Antibody Fv substitutions against a bacterial XRE family transcriptional regulator

The starting design is an antibody Fv modelled with both chains against a mostly helical patch of a bacterial XRE family transcriptional regulator. All structures and changes in binding described here are computed, and none has been measured.

Target: MAVSYNRLFKLMIDRKMRKKDLCELAGVSTSTMSKMGRDEIVSLEVIDRICQKLNCNVEDILEILPDSPDNGTSKNVK

Starting design: VH: QVQLQESGPGLVKPSQTLSLTCSFSGFSLSTFRIGVGWIRQPSGKGLEWLAYIYWSDKKYYNPSLKSRLTISKDTSKNQVSLKITSVTAADTAVYFCARIKGTSFDYWGQGTLVTVSS VL: DIQMTQSTSSLSASVGDRVTITCRASQRIVGVLAWYQQKPGKAVKLLIYYADKLQSGVPSRFSGSGSGTDYTLTISSLQQEDFATYFCQQDFNDVITFGQGTKLEIK

The predicted pose of the binder on its target:
């Protein structure tokens, strides 16, 4: 399972929001901001706080992407 | 129709605790990311935010007043309450409750005047 | 605390005029700003949220703009019912503060 925060970063561009601004607005640490920049999972508390302060829904800031099909199981046909 | 109505004592003596109740209709505090807050306005002056409480029971207080403030909710009665301890004449104001959604207050009550007088 | 300054406390204009009211924050608030209208004897009314978004039921002659620290409320064609006091408000850092207000008087 993969997460993408591309929607969040696009929203930030549209609102002329720097990463520092989001950290202050949502109480997000620089470490957590870096994790989101690398598309790593962060706590739901962080996600909820961002949505609250931006007045948006979870789907407006992230996507859960399907994993690539694994070529080695029931898709394990040779 | 969203409506909010403040009720309070009208007159309070110095050093007492001021208790205010906001009764609302047209929404519930079980609604996701909705809250209710309190704002006051002394006569002829600007607005001062006091506190708000979210559907999740998360509470936010004006830090300059936090030691004197207690906000609570009763979701089943559609009510939010605010207590202000140790009142002085500086607490004389019109008190409003208002619904908060995101970062702004989209519906306000008419306000109730509270006078602190010896 | 983020201080919100409305440099003009009172402004006079005529019906039909274009009016702007300004609000300055003591730090960047990245558009986390609302505008309210207050009339004597009436409930306070939200006009604009998130700097430039019009609240449902508010006439389209009202608009908001700005970014960073400097924000404006514009009334494109002033009407008689627009006589009121206007406040800006921010909630960037969970400590909500209001501007001191601008009273709009109709000549």
């Amino acid at each position: 399972m993969a997460v993408s925060y591309n929607r969040l970063f696009k929203l930030m561009i549209d609102r002329k929001m720097r990463k520092k601004d989001l950290c202050e607005l949502a109480g997000v640490s620089t470490s957590t901001m870096s994790k989101m920049g690398r598309d790593e999972i962060v706590s739901l508390e962080v996600i909820d706080r961002i949505c609250q302060k931006l007045n948006c829904n979870v789907e407006d800031i992230l996507e859960i992407l399907p994993d690539s099909p694994d070529n080695g199981t029931s898709k394990n046909v040779k | 129709q969203v409506q909010l109505q403040e009720s309070g004592p009208g007159l309070v003596k110095p050093s007492q605790t001021l208790s205010l109740t906001c009764s609302f209709s047209g929404f519930s505090l079980s609604t996701f990311r909705i809250g209710v807050g309190w704002i006051r306005q002394p006569s002829g002056k600007g607005l001062e935010w006091l506190a708000y409480i979210y559907w999740s029971d998360k509470k936010y207080y004006n830090p300059s007043l936090k030691s004197r403030l207690t906000i609570s909710k009763d979701t089943s009665k559609n009510q939010v309450s605010l207590k202000i301890t140790s009142v002085t004449a500086a607490d004389t104001a019109v008190y409003f409750c208002a619904r908060i959604k995101g970062t702004s207050f989209d519906y306000w009550g008419q306000g109730t005047l509270v006078t602190v007088s010896s | 605390d983020i201080q919100m300054t409305q440099s003009t406390s009172s402004l006079s204009a005529s019906v039909g005029d274009r009016v702007t009211i300004t609000c300055r924050a003591s730090q960047r608030i990245v558009g986390v700003l609302a505008w309210y209208q207050q009339k004597p004897g009436k409930a306070v009314k939200l006009l604009i949220y998130y700097a430039d978004k019009l609240q449902s039921g508010v006439p389209s002659r009202f608009s908001g703009s700005g970014s960073g620290t400097d924000y404006t409320l514009t009334i494109s064609s002033l009407q008689q019912e627009d006589f009121a006091t206007y406040f800006c408000q921010q909630d960037f850092n969970d400590v909500i503060t209001f501007g001191q207000g601008t009273k709009l008087e109709i000549k």

H: and L: mark the heavy and light chains, and unprefixed residues belong to the target. Numbering runs sequentially along each chain and follows no antibody scheme.

On the heavy side, H:Arg33 forms a salt bridge with Asp48, rests on Cys51 and hydrogen-bonds to the Cys56 backbone. H:Tyr54 lies against Gln52, H:Tyr60 hydrogen-bonds to Arg49, and H:Thr103 touches Lys53. On the light side, L:Asp91 and L:Asp94 both pair with Lys53, the latter also reaching Arg49. L:Val30, L:Val32 and L:Phe92 cover Met17, Asp21, Glu24 and Leu25, while L:Arg28 pairs with Asp21 and L:Tyr50 meets Arg15. Each step modifies the best design so far, called the reference.

1. With H:T103E in CDR-H3, predicted affinity falls. The threonine rests against Lys53, so a glutamate might seem a natural partner, but it cannot be placed with confidence and the contacts offer no explanation. Possibly a third acid is unwelcome beside a lysine already served by two aspartates. The starting design remains the reference.

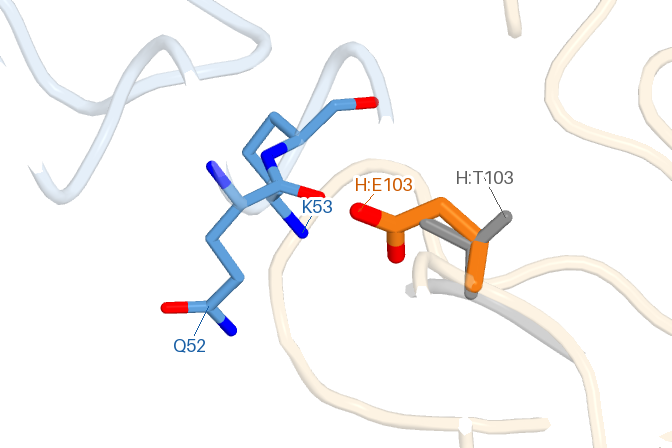
H:T103E near Gln52 and Lys53, with the old side chain gray, the new one orange and target residues blue. Only one of the repeated predictions is pictured each time, with dashes for its possible hydrogen bonds; a bond that most other predictions lack is treated as absent in the text.

2. L:Y50R in CDR-L2 is predicted to bind about as well as the reference and is not kept. The tyrosine lies along Arg15 and hydrogen-bonds to it. Arginine instead bonds to the Leu54 backbone and touches Leu54 and Asn55, but brings a positive charge close to Arg15. The gains and costs may cancel.

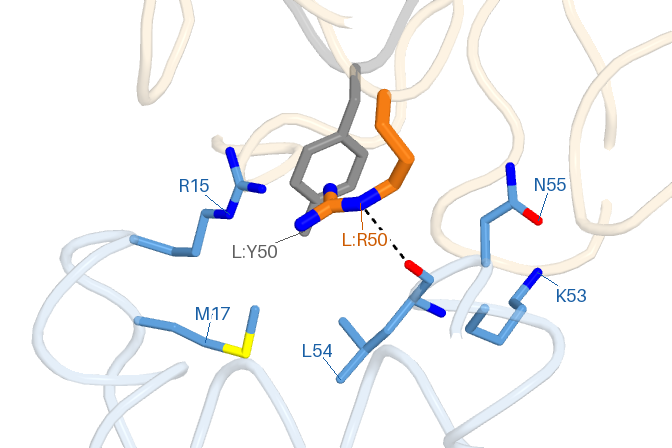
L:Y50R among Arg15, Met17, Lys53, Leu54 and Asn55.

3. H:Y54R in CDR-H2 comes out ahead in the prediction and becomes the reference. Tyrosine only leans on Gln52, whereas arginine keeps that contact, adds a hydrogen bond to it and forms a salt bridge with Asp48. A long, positive hydrogen-bond donor seems well suited to an acid and an amide one helical turn apart. H:Tyr52 also gains a bond to Gln52, while L:Phe92 loses touch with Asp21.

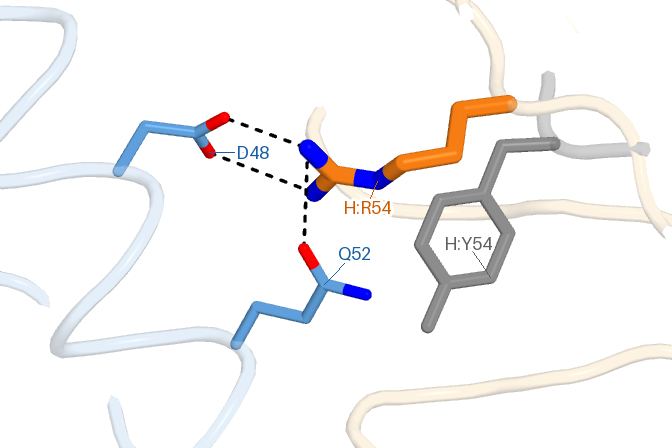
H:Y54R beside Asp48 and Gln52.

4. After H:W55Y, predicted affinity rises sharply, and the substitution is carried forward. Tryptophan has no consistent contact with the target, but tyrosine sits against Asp48 and hydrogen-bonds to it. In neighbouring CDR-H1, H:Phe32 settles onto Cys51 and Val58, and H:Arg33 bonds to the Asn55 backbone. The benefit probably combines the direct bond with better seating of that loop.

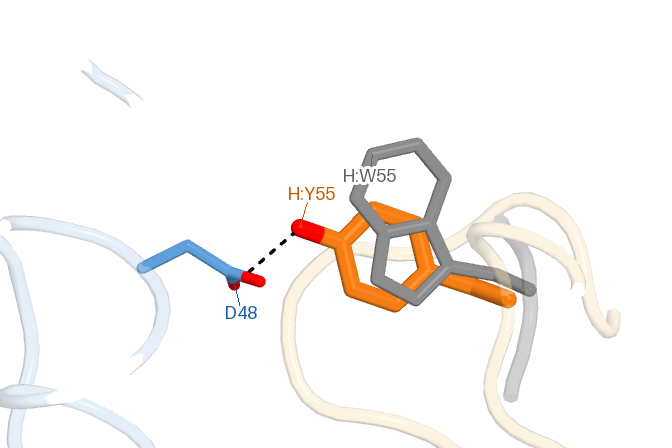
H:W55Y next to Asp48.

5. H:F32T is expected to be a much weaker binder and is dropped. The phenyl ring covers Cys51 and Val58, while threonine makes no lasting contact, presumably because it is too short to reach this nonpolar patch. H:Arg33 also loses its hydrogen bonds and packing with Asn55, which suggests that the ring helps position its neighbour.

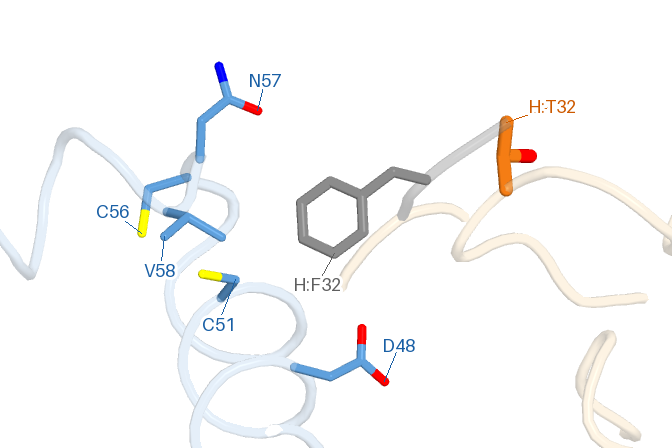
H:F32T with Asp48, Cys51, Cys56, Asn57 and Val58.

6. H:R54Y, restoring the starting residue, comes out far behind in the prediction, so arginine stays. Tyrosine still touches Gln52 but cannot supply the salt bridge to Asp48. H:Arg33 pairs with that acid instead, and H:Phe32 leaves Cys51 and Val58. Losing this packing too may explain why the penalty exceeds the gain in step 3.

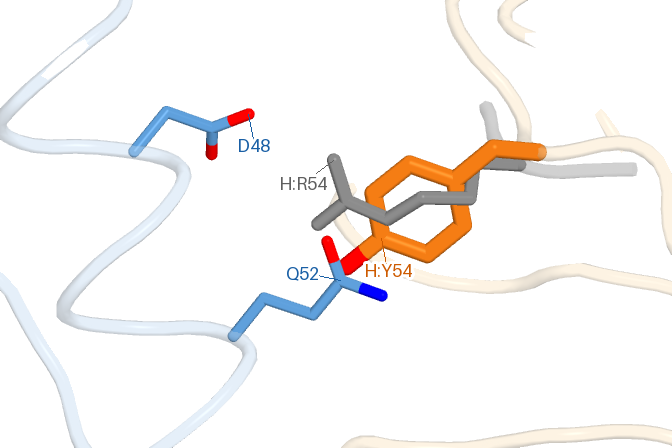
H:R54Y beside Asp48 and Gln52.

7. The design with H:S56N and L:Y50F is predicted to bind better, and both enter the reference. H:Ser56 has no stable target contact, whereas the longer asparagine hydrogen-bonds to Asp48. L:Phe50 gives up the tyrosine's hydrogen bond to Arg15, but still lies against Arg15 and Leu54 and now touches Asn55. H:Thr103 gains backbone and side-chain bonds to Asn55 as H:Arg33 loses its bond there. Neither substitution is tested alone, so the credit cannot be divided.

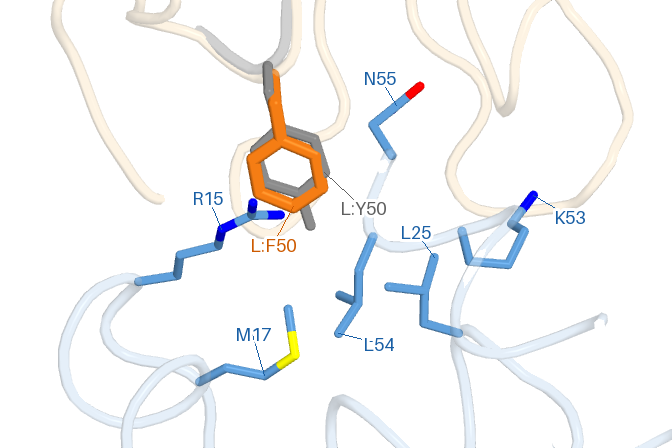
L:Y50F with Arg15, Leu54, Asn55 and nearby target residues.

8. H:R54Y, applied to the updated reference, makes the design much less likely to bind, by the model. The Asp48 salt bridge and Gln52 hydrogen bond disappear, leaving only packing on Gln52. Again H:Arg33 turns to Asp48 and H:Phe32 comes off Cys51 and Val58. H:Arg54 is retained, and the repeat supports the idea that it helps organise both loops.

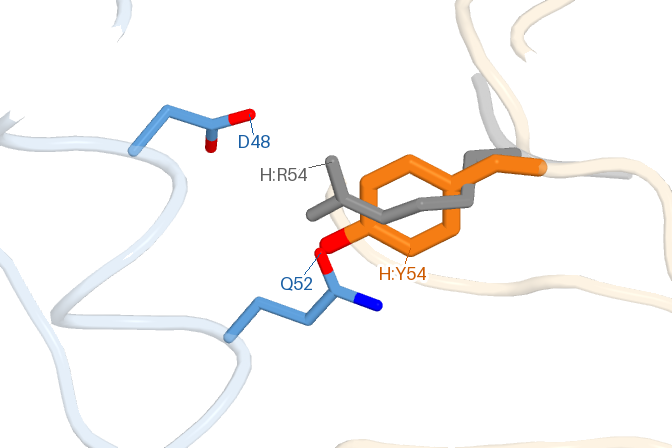
H:R54Y shown with Asp48 and Gln52.

9. H:K101L in CDR-H3 leaves predicted affinity essentially unchanged, and the reference stands. Lysine and leucine both merely graze Asn55, so exchanging a charged side chain for a nonpolar one apparently matters little here.

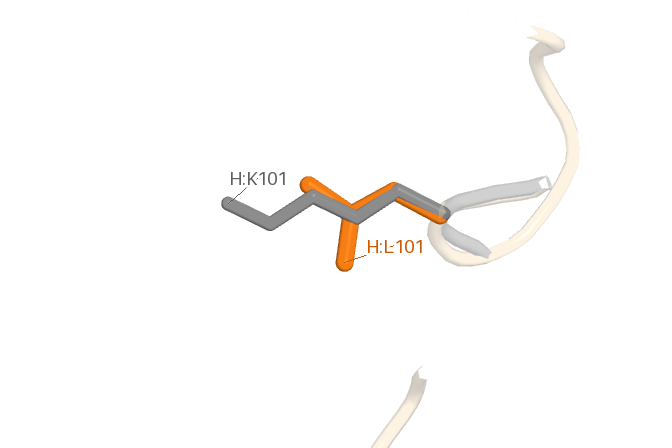
H:K101L, with no target residue near enough to be drawn.

10. With H:D57V and H:T103S together, predicted affinity falls steeply, and neither is kept. H:Thr103 rests on Lys53 and bonds to Asn55, while serine only brushes Gln52 and Lys53. H:Tyr52 also loses its bond to Gln52. Threonine's methyl group may help hold the bonding geometry. Neither residue at H:57 contacts the target consistently, but valine could still disturb CDR-H2, so the cause is unresolved.

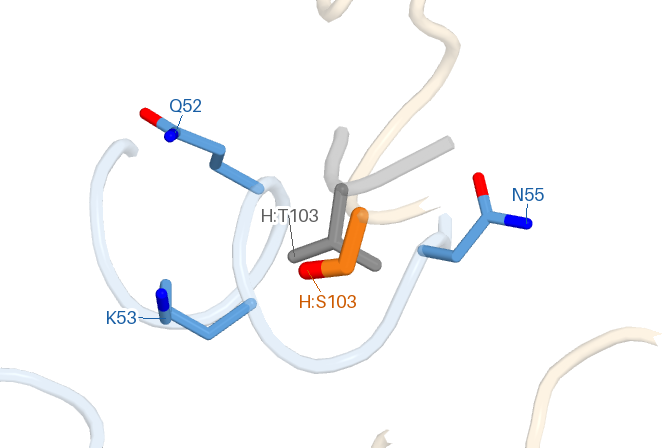
H:T103S near Gln52, Lys53 and Asn55.

11. The framework substitution L:Y49N comes out level in the prediction and is not adopted. Both side chains touch Asn55, and asparagine adds a hydrogen bond to it. Polar groups must give up water to bond with each other, which may be why the extra bond brings no clear benefit.

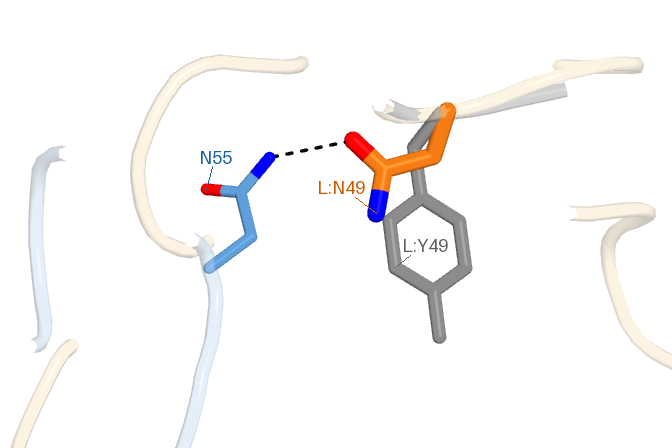
L:Y49N next to Asn55.

12. The combination of H:F32V and H:Y60H is predicted to bind far worse and is discarded. Phenylalanine spans Asp48, Cys51 and Val58, whereas valine scarcely reaches Asp48. Histidine loses the tyrosine's hydrogen bond to Arg49. H:Arg33 also gives up contacts along Asn55, Cys56 and Asn57 and pairs with Asp48. The result agrees with step 5, although either shortened side chain could contribute.

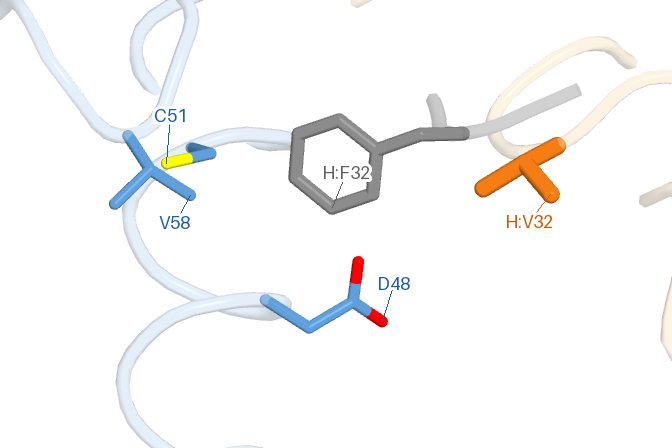
H:F32V with Asp48, Cys51 and Val58.

13. Pairing H:Y55W with H:T103S puts the design well behind in the prediction, and the reference holds. Tryptophan barely meets Asp48, where tyrosine packs and bonds, and H:Asn56 loses its bond to that acid too. Serine again lacks threonine's hold on Lys53 and Asn55. Step 4 makes the tryptophan a likely contributor, while the serine's share remains unknown.

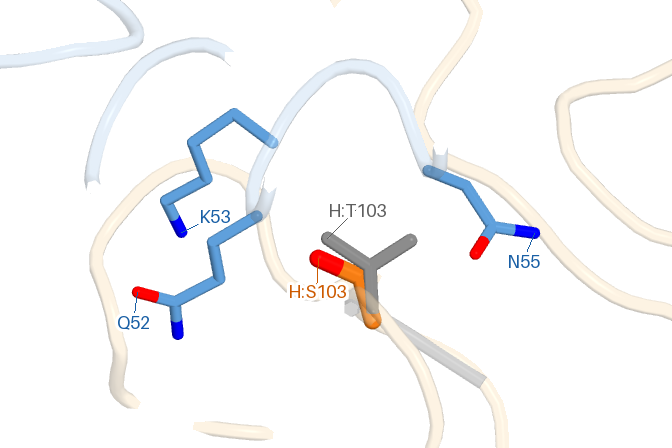
H:T103S shown with Gln52, Lys53 and Asn55.

14. H:Y55R is expected to be a far weaker binder, so tyrosine stays. Arginine replaces the ring's packing and hydrogen bond with a salt bridge to Asp48, which sounds attractive. However, H:Arg54 loses its own bridge and H:Asn56 its hydrogen bond. The adjacent arginines appear to compete for one carboxylate, breaking up the network around it.

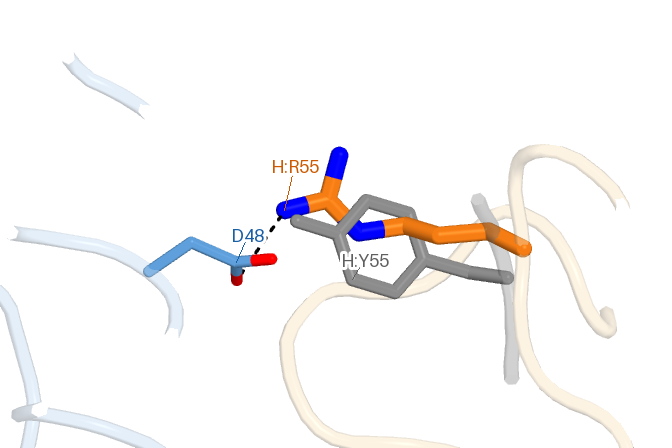
H:Y55R next to Asp48.

15. H:G102S with L:Y49L lowers predicted affinity greatly, and both are set aside. Glycine hardly touches the target, while serine bonds to the Gln52 backbone and leans on Asn55. Leucine loses most of the tyrosine's contact with Asn55. Meanwhile H:Phe32 leaves Cys51 and Val58, and H:Arg33 shifts to Asp48. Since L:49 tolerates asparagine, a side chain at H:102 may be what unseats the heavy chain, but the pair cannot establish that.

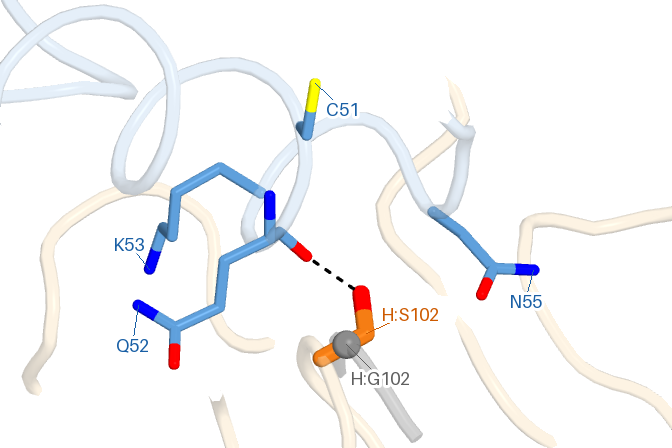
H:G102S among Cys51, Gln52, Lys53 and Asn55.

16. By the model, L:D91Y in CDR-L3 is much less likely to bind, and it is not kept. Tyrosine preserves the backbone hydrogen bond to Lys53 but trades aspartate's salt bridge for packing. L:Asp94 loses its bridge to Lys53 as well. New contacts elsewhere, including one between H:Lys58 and Glu45, apparently cannot make up for depriving the lysine of both acidic partners.

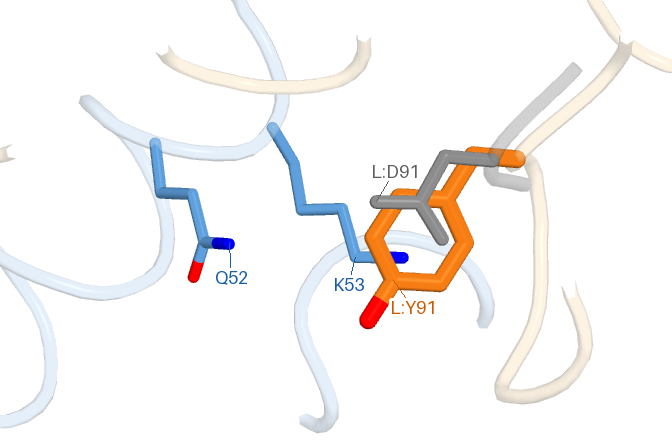
L:D91Y beside Gln52 and Lys53.

17. H:G102Q together with L:D91G is predicted to bind much worse, leaving the reference unchanged. Neither new residue can be positioned reliably, so any explanation is tentative. Glycine at L:91 cannot reproduce the salt bridge to Lys53, and glutamine at H:102 adds bulk where glycine just skims Gln52 and Asn55.

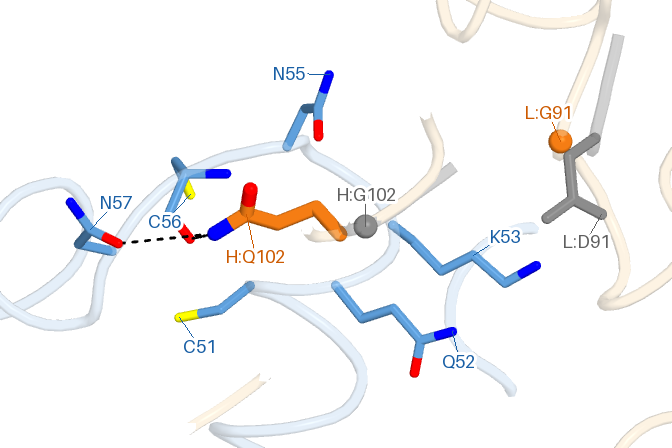
H:G102Q and L:D91G with Gln52, Lys53, Asn55 and neighbouring target residues.

The best design overall is the one from step 7, carrying H:Y54R, H:W55Y, H:S56N and L:Y50F. It is predicted to bind far better than the start, and its interface is modelled with confidence.

Final design: VH: QVQLQESGPGLVKPSQTLSLTCSFSGFSLSTFRIGVGWIRQPSGKGLEWLAYIRYNDKKYYNPSLKSRLTISKDTSKNQVSLKITSVTAADTAVYFCARIKGTSFDYWGQGTLVTVSS VL: DIQMTQSTSSLSASVGDRVTITCRASQRIVGVLAWYQQKPGKAVKLLIYFADKLQSGVPSRFSGSGSGTDYTLTISSLQQEDFATYFCQQDFNDVITFGQGTKLEIK

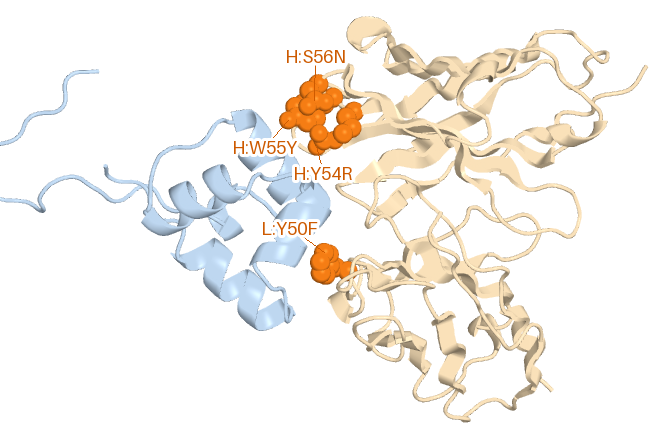
The whole final complex, with the target pale blue, the binder pale orange and side chains that differ from the start as orange spheres.

For this target, the predictions favor a mixed set of hydrogen-bond donors around Asp48 and Gln52. Arginine at H:54 supplies the charge, and tyrosine at H:55 supplies a ring and a neutral donor. Asparagine at H:56 joins them, though its benefit is seen only alongside phenylalanine at L:50. Beside this cluster, Cys51 and Val58 are best covered by a large nonpolar side chain, here H:Phe32, with H:Arg33 lying along the loop from Asn55 to Asn57.

The predictions also favor acidic partners for Lys53, namely L:Asp91 supported by L:Asp94. H:Tyr60, H:Gly102 and H:Thr103 are prudent to keep, although the evidence for the first two comes only from paired substitutions. H:101 and L:49 each tolerate the one substitution tested alone.

The changes the predictions disfavor are shrinking H:32, replacing the charge at H:54 or L:91 with tyrosine, putting glutamate at H:103, and placing tryptophan or a second arginine at H:55. A new contact is most promising when the neighbouring contacts survive it.